Client: The target is an ABM domain-containing protein: MPYIIATNTYPSHKQNEVIKKYLELIPKYPTDESTGEVVAQPVAFTNKGFKVLSIWEVKEGKFEEAFRRINTYFYEFKDIEGYEADIRVLSTFPEAISIAGIPSPE

The starting nanobody, numbered sequentially along its chain, is: QVQLQESGGGLVQAGGSLRLSCTYSGQTAFVDALGWFRQAPGKERETVATIKKYSDSTQYADAVKGRFTISRDNAKDTVYLEMNSLKPEDTAVYYCASRDYFQPRRYYDNWGQGTQVTVSS

Structure prediction before any mutation:
Amino acid sequence: MPYIIATNTYPSHKQNEVIKKYLELIPKYPTDESTGEVVAQPVAFTNKGFKVLSIWEVKEGKFEEAFRRINTYFYEFKDIEGYEADIRVLSTFPEAISIAGIPSPE
Amino acid sequence: QVQLQESGGGLVQAGGSLRLSCTYSGQTAFVDALGWFRQAPGKERETVATIKKYSDSTQYADAVKGRFTISRDNAKDTVYLEMNSLKPEDTAVYYCASRDYFQPRRYYDNWGQGTQVTVSS
Repeated sequence: MPYIIATNTYPSHKQNEVIKKYLELIPKYPTDESTGEVVAQPVAFTNKGFKVLSIWEVKEGKFEEAFRRINTYFYEFKDIEGYEADIRVLSTFPEAISIAGIPSPE
Repeated sequence: QVQLQESGGGLVQAGGSLRLSCTYSGQTAFVDALGWFRQAPGKERETVATIKKYSDSTQYADAVKGRFTISRDNAKDTVYLEMNSLKPEDTAVYYCASRDYFQPRRYYDNWGQGTQVTVSS
């Protein structure tokens, strides 16, 4: 089961507009544990703005559904100037080991 | 912060019914889910039932399925637990709690003070 990782950036002066959008979207995109869950959402405060990293664990067999939902969610921010979202898929560490194998002790 | 206040607890005979209510207030804009939890003396707190604020999704502990029903009234910022066919093992302090939308790992981070439910044999 892979991670989906969303990296969002926006200028500091857009903070109120972004928070307003988050509040608007809560009723429209209720949380849905059937596809996965958020593991962490660390935030970096930088002199250029904010960077938010959202890390999702996806349930087995639910990747396409989760990926489409996450992309649809972040597209809602398209009209906020300076807002950027980058969405990537990463393996879990156990999945990476399963693919690469564990070296034989001998 | 979200403030939650439970009501409706009390003493009831086995086989009886009770309805718990929980009103929540304060910074409720980010509330994603509400739940009822219970803690019996000498035991760890456990989930009883949860409900999403903006969907029909509910979850129940196996021990209460078919006997308890969680519901909500978003216009009143209130969540309910209807408890039927009560058993002595349902005796506990019942807590109402809320989870904010961005809480990772489904943490419930706002809690009421609890209401006692006692079921006598």

How does it sit?

Consultant: Its aromatic residues Phe30, Tyr54, Tyr101 and Phe102 gather along a target helix and the following loop, from Tyr22 to Thr31. The binder's Asp32, Lys52 and Arg99 hydrogen-bond to target Thr31, with Lys52 and Arg99 also pairing with target Glu33. In CDR3, Arg105 and Arg106 reach acidic residues on the target's strands. All structures and outcomes here are computed predictions, with no affinity measurements behind them.

Client: With that design as the reference, what does Tyr101→Phe do in the first round?

Consultant: Predicted affinity falls sharply. This CDR3 tyrosine lies against target Ile26, Tyr29, Pro30 and Thr31 and hydrogen-bonds to the Tyr29 backbone. With phenylalanine, the binder cannot be placed reliably. Only the hydroxyl is removed, which suggests that its hydrogen bond anchors the ring.

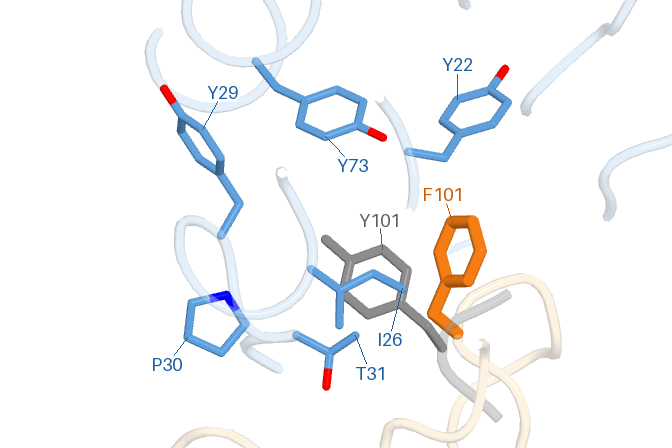
Tyr101→Phe, with the old side chain gray, the new one orange, and target residues including Ile26, Tyr29 and Thr31 blue. These views use one predicted model apiece and draw its polar contacts as dashes; the discussion ignores those that don't recur across predictions.

Client: What about Asp32→His in CDR1?

Consultant: The design is far less likely to bind, by the model. The aspartate touches and hydrogen-bonds to target Thr31, despite the like charge of nearby Glu33. Histidine gives no dependable arrangement, perhaps because its ring fits this polar spot poorly.

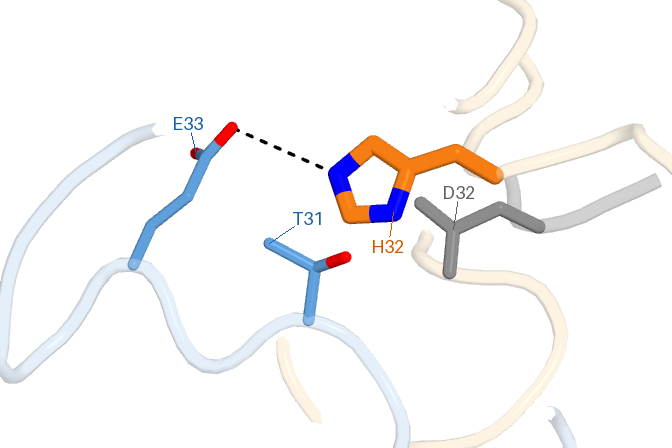
Binder Asp32→His beside target Thr31 and Glu33.

Client: And Tyr54→Asp + Arg105→Ile + Arg106→Lys?

Consultant: The modelled interaction gets much weaker. In the reference, Tyr54 of CDR2 covers target Ile26, Pro27 and Pro30, and both arginines form salt bridges with target Glu37. Putting a charge against a nonpolar surface or losing a charge pair could each hurt, but the new contacts are uncertain and no change can be singled out.

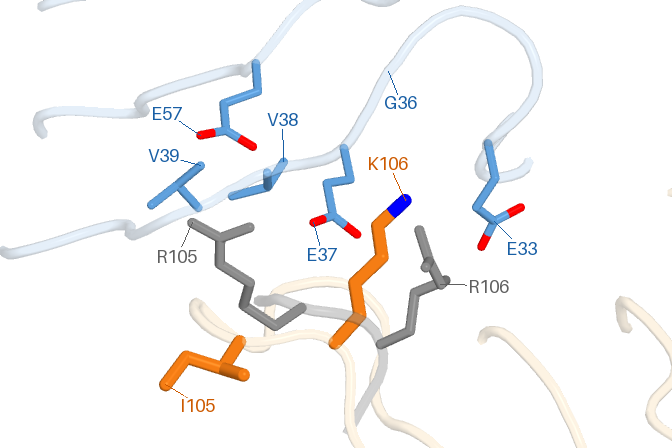
Arg105→Ile + Arg106→Lys, overlaid on the earlier pose near target Glu33, Glu37 and Glu57.

Client: How does Arg106→His fare alone?

Consultant: Predicted affinity is about the same, so the reference stays. Histidine gives up the salt bridge to target Glu37 but touches both Glu33 and Glu37, while aromatic contacts shift along the helix. That salt bridge appears dispensable.

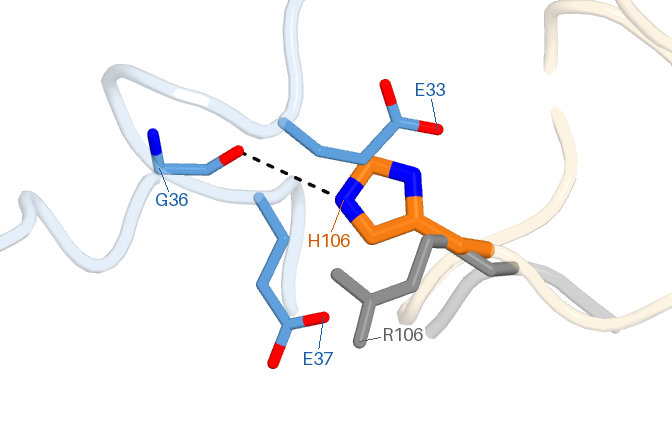
Arg106→His with target Glu33, Gly36 and Glu37.

Client: What comes of Asp32→Ser + Tyr54→Arg + Tyr101→Phe?

Consultant: This variant is predicted to bind far worse. The original residues meet the target from Ile26 to Thr31, and their replacements have no trustworthy placement. Tyr101→Phe is damaging by itself, so this round says little about the other two changes.

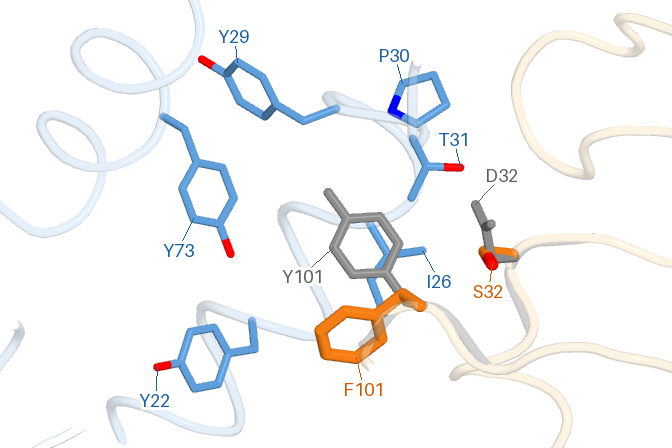
Tyr101→Phe + Asp32→Ser, overlaid on the earlier pose near target Tyr29, Pro30 and Thr31.

Client: And Arg105→Phe?

Consultant: Binding becomes much less likely, by the model. The arginine pairs with target Glu37 and Glu57, rests against Val39 and makes a backbone hydrogen bond with Val38. No clear complex emerges with phenylalanine, plausibly because a neutral ring cannot complement those acids.

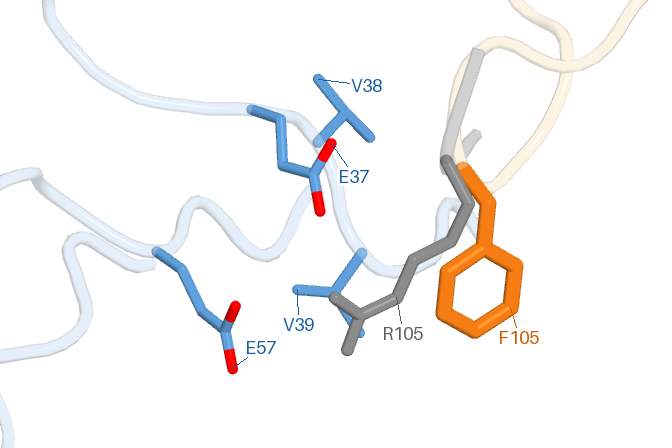
Arg105→Phe, overlaid on the earlier pose near target Glu37, Val38, Val39 and Glu57.

Client: What about Phe30→Trp?

Consultant: Predicted affinity rises, and this becomes the reference. In CDR1, phenylalanine touches target Leu23 and Ile26, whereas tryptophan also reaches Ile19 and Tyr22. Covering more of this hydrophobic helix face probably outweighs a loss elsewhere, as binder Arg105 lets go of target Val38 and Glu57. Binder Asp32 also no longer sits close to target Glu33.

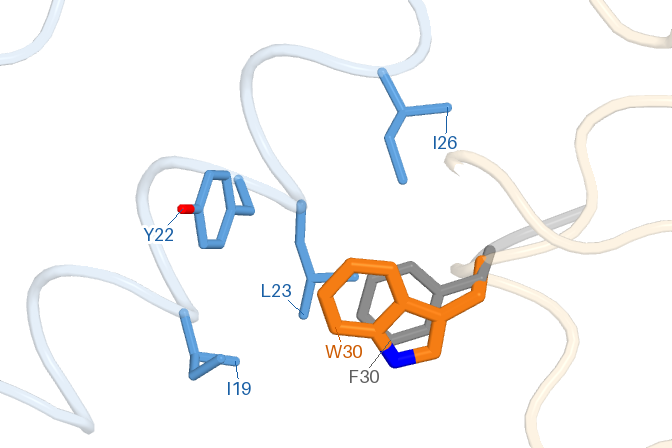
Phe30→Trp with target Ile19, Tyr22, Leu23 and Ile26.

Client: With Trp30 in place, what does Arg105→Asn do?

Consultant: It makes the modelled interaction far weaker. In this reference the arginine only leans on target Glu33, and the variant's position is unresolved, so the contacts do not explain so large a drop. Positive charge near this acidic surface may matter even without a steady salt bridge.

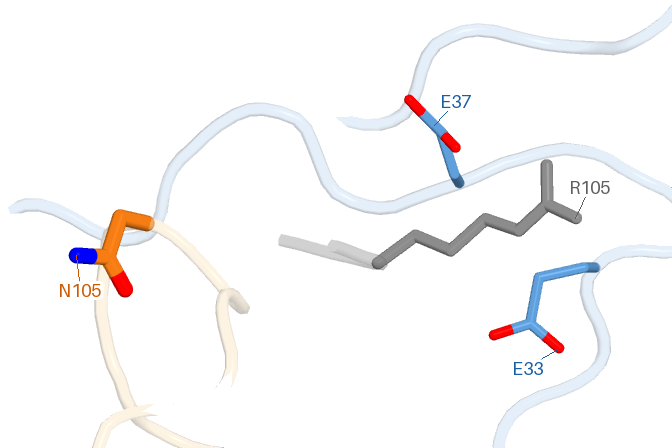
Arg105→Asn, overlaid on the earlier pose near target Glu33 and Glu37.

Client: How about Asp32→Ile + Tyr101→Phe + Arg105→Asn?

Consultant: Predicted affinity drops steeply, with no reliable fit. The changes remove groups that hydrogen-bond to target Thr31 and the Tyr29 backbone, along with a positive charge. Two are already harmful alone, leaving the isoleucine's effect unknown.

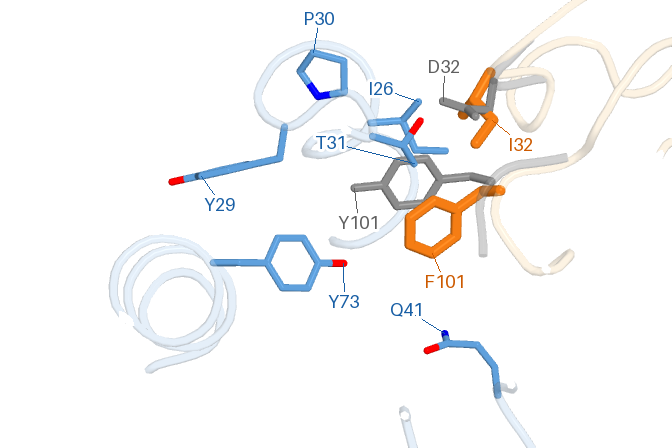
Tyr101→Phe + Asp32→Ile, overlaid on the earlier pose near target Ile26, Tyr29 and Thr31.

Client: What happens with Lys52→Tyr in CDR2?

Consultant: The design is predicted to bind worse. Lysine hydrogen-bonds to the backbone and side chain of target Thr31 and forms a salt bridge with Glu33. Tyrosine touches both residues but hydrogen-bonds only to Glu33, and binder Asp32 and Tyr101 lose packing against that loop. Binder Arg105 regains its pairing with target Glu37, apparently too little to compensate.

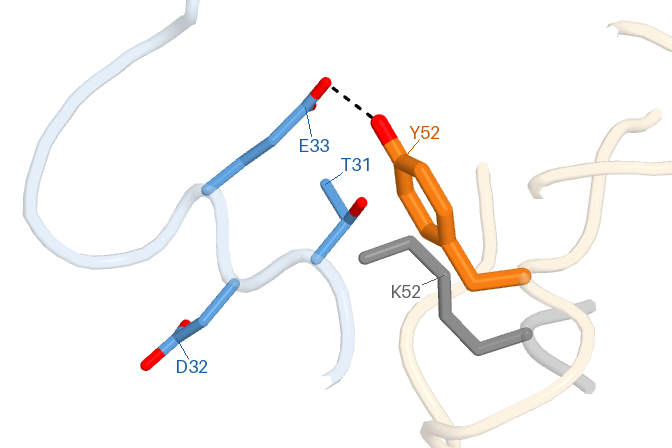
Lys52→Tyr with the target's Thr31, Asp32 and Glu33.

Client: And Lys52→Arg?

Consultant: By the model, it is far less likely to bind. The charge is preserved, yet no convincing complex forms. Lysine's compact ammonium tip may fit between target Thr31 and Glu33 in a way that arginine's broad, flat end cannot.

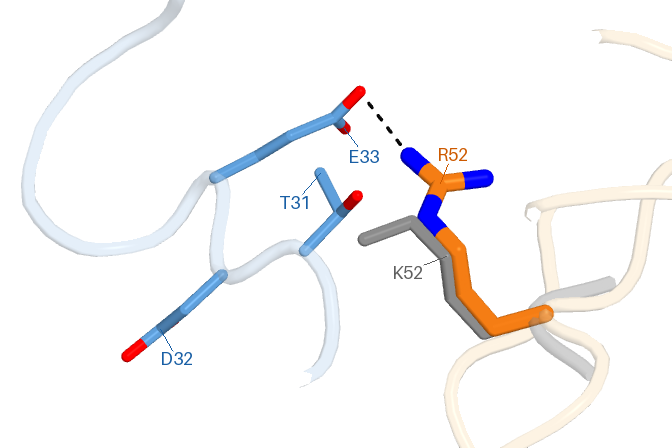
Lys52→Arg with the target's Thr31, Asp32 and Glu33.

Client: What does Arg99→Tyr do in CDR3?

Consultant: The modelled interaction weakens greatly. Arginine forms a salt bridge with target Glu33, which neutral tyrosine cannot replace. The new contacts are uncertain, but that glutamate seems to favor positive partners.

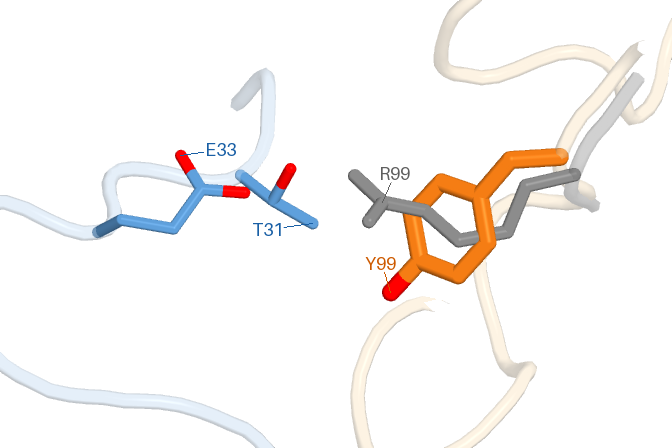
Arg99→Tyr beside target Thr31 and Glu33.

Client: And Trp30→Phe + Ala33→Asp + Tyr54→His?

Consultant: Together they are predicted to bind much worse, without a settled placement. The binder gives up tryptophan's wider reach on the helix and alters the ring lying against target Ile26 and Pro27. Binder Ala33 has no lasting target contact. Since the starting design accommodates Phe30, one or both of the other changes probably contribute.

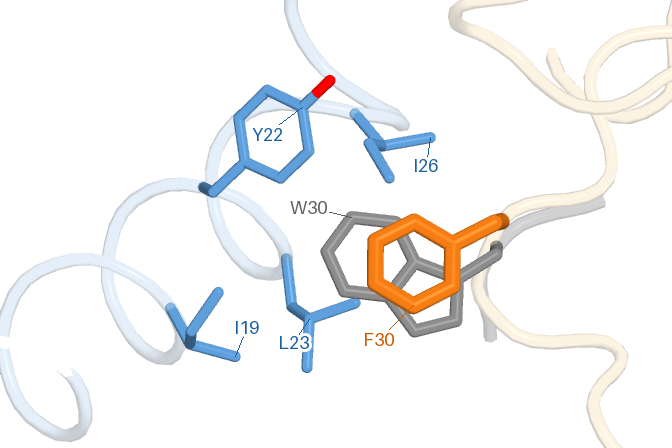
Trp30→Phe with target Ile19, Tyr22, Leu23 and Ile26.

Client: How does Gln103→Ala fare?

Consultant: The modelled interaction gets stronger, making this the new reference. The glutamine has no persistent target contact, and alanine only grazes target Val38. Nearby, binder Arg105 recovers its salt bridge to target Glu37 and its backbone bond to Val38, although binder Asp32 again nears target Glu33. The benefit may be indirect, with a smaller side chain letting CDR3 settle against the strand.

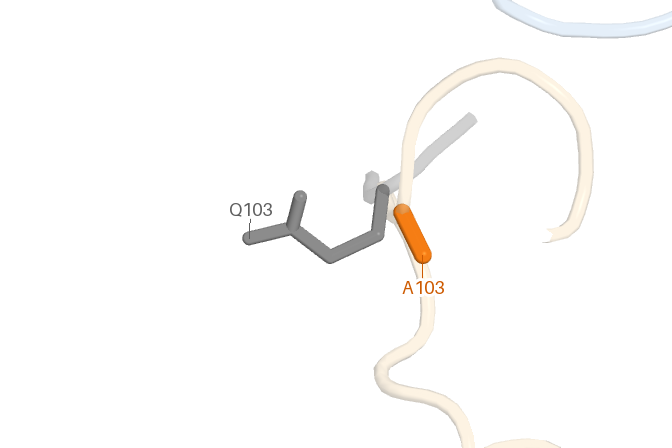
Gln103→Ala, with no target residue near enough to be drawn.

Client: On that design, what about Tyr101→Val?

Consultant: Predicted affinity falls a long way, and the binder's position becomes unclear. Valine is probably too short to span target Ile26, Tyr29, Pro30 and Thr31. Like phenylalanine, it also has no hydroxyl to offer the Tyr29 backbone.

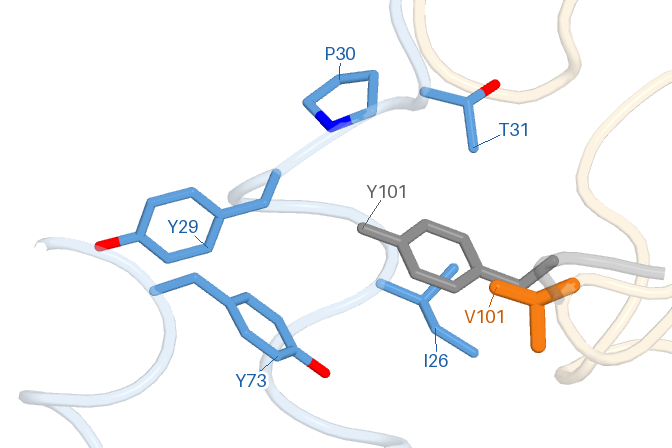
Tyr101→Val, overlaid on the earlier pose near target Ile26, Tyr29, Pro30 and Thr31.

Client: And Lys52→His + Arg105→Tyr + Arg106→Tyr?

Consultant: That combination is much less likely to bind, by the model. The original side chains form salt bridges across target Glu33, Glu37 and Glu57, and their replacements yield no dependable arrangement. Losing so much positive charge is a plausible cause, though the individual effects cannot be separated.

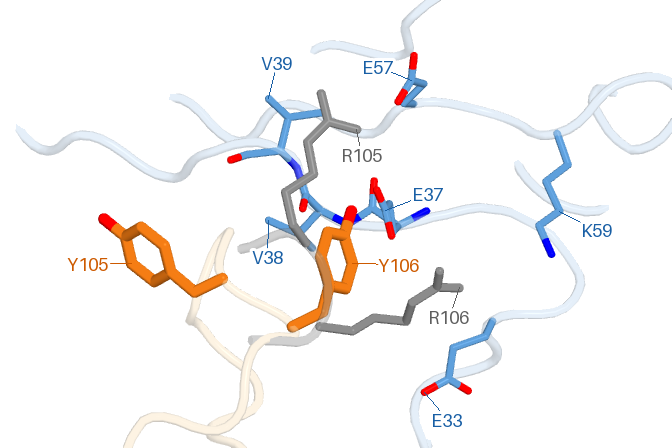
Arg105→Tyr + Arg106→Tyr, overlaid on the earlier pose near target Glu33, Glu37, Glu57 and Lys59.

Client: What comes of Ala29→Gly + Asp100→Asn + Arg106→Gly?

Consultant: The design is predicted to bind better, and all three changes enter the reference. Binder position 29 brushes target Leu23 and Ile26 before and after, while position 100 has no stable target contact either way. Gly106 gives up arginine's contacts with target Glu33 and Glu37, but also removes a positive charge near target Lys59. That relief could help, as could shedding Asp100's negative charge when facing an acidic surface, but no change is tested alone.

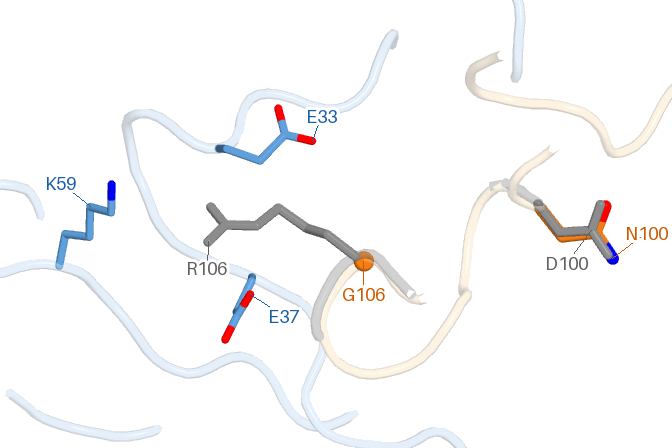
Arg106→Gly + Asp100→Asn with target Glu33, Glu37 and Lys59.

Client: What about Phe102→Leu?

Consultant: The modelled interaction becomes far weaker, so the reference stands. This CDR3 ring rests against target Tyr22 and Gln41. Leucine is also hydrophobic but leaves the fit unresolved, suggesting that the site needs a broad aromatic face.

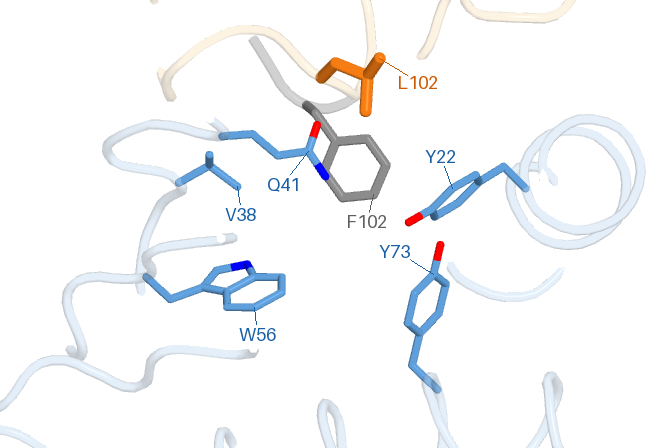
Phe102→Leu, overlaid on the earlier pose near target Tyr22, Gln41 and Trp56.

Client: Which design comes out best overall?

Consultant: The one carrying Ala29→Gly + Phe30→Trp + Asp100→Asn + Gln103→Ala + Arg106→Gly. It is predicted to bind far better than the start, with moderate confidence in its interface.

Its sequence is: QVQLQESGGGLVQAGGSLRLSCTYSGQTGWVDALGWFRQAPGKERETVATIKKYSDSTQYADAVKGRFTISRDNAKDTVYLEMNSLKPEDTAVYYCASRNYFAPRGYYDNWGQGTQVTVSS

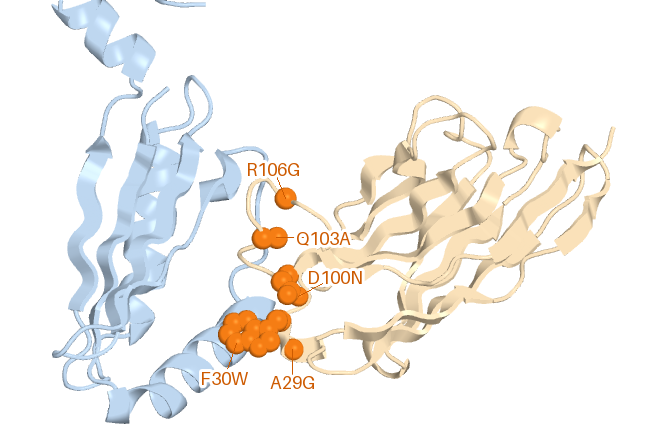
The whole final complex, with the target pale blue, the binder pale orange and side chains that differ from the start as orange spheres.

Client: So what does this target want from a binder?

Consultant: The predictions favor aromatic cover for its helix: tryptophan at binder position 30, phenylalanine at 102 and tyrosine at 101, whose hydroxyl can reach the target's loop backbone. Binder Tyr54 adds to that cover, though it is only ever changed in combination. Around target Thr31 and Glu33, they favor the binder's polar set of Asp32, Lys52 and Arg99, and for target Glu37 and Glu57, binder Arg105. A small residue suits binder position 103, and 106 need not be arginine.

They argue against removing the positive charge at binder positions 52, 99 or 105, or putting histidine at 32. They also warn against assuming that similar side chains are interchangeable, since Tyr101→Phe, Lys52→Arg and Phe102→Leu each sharply lower predicted affinity.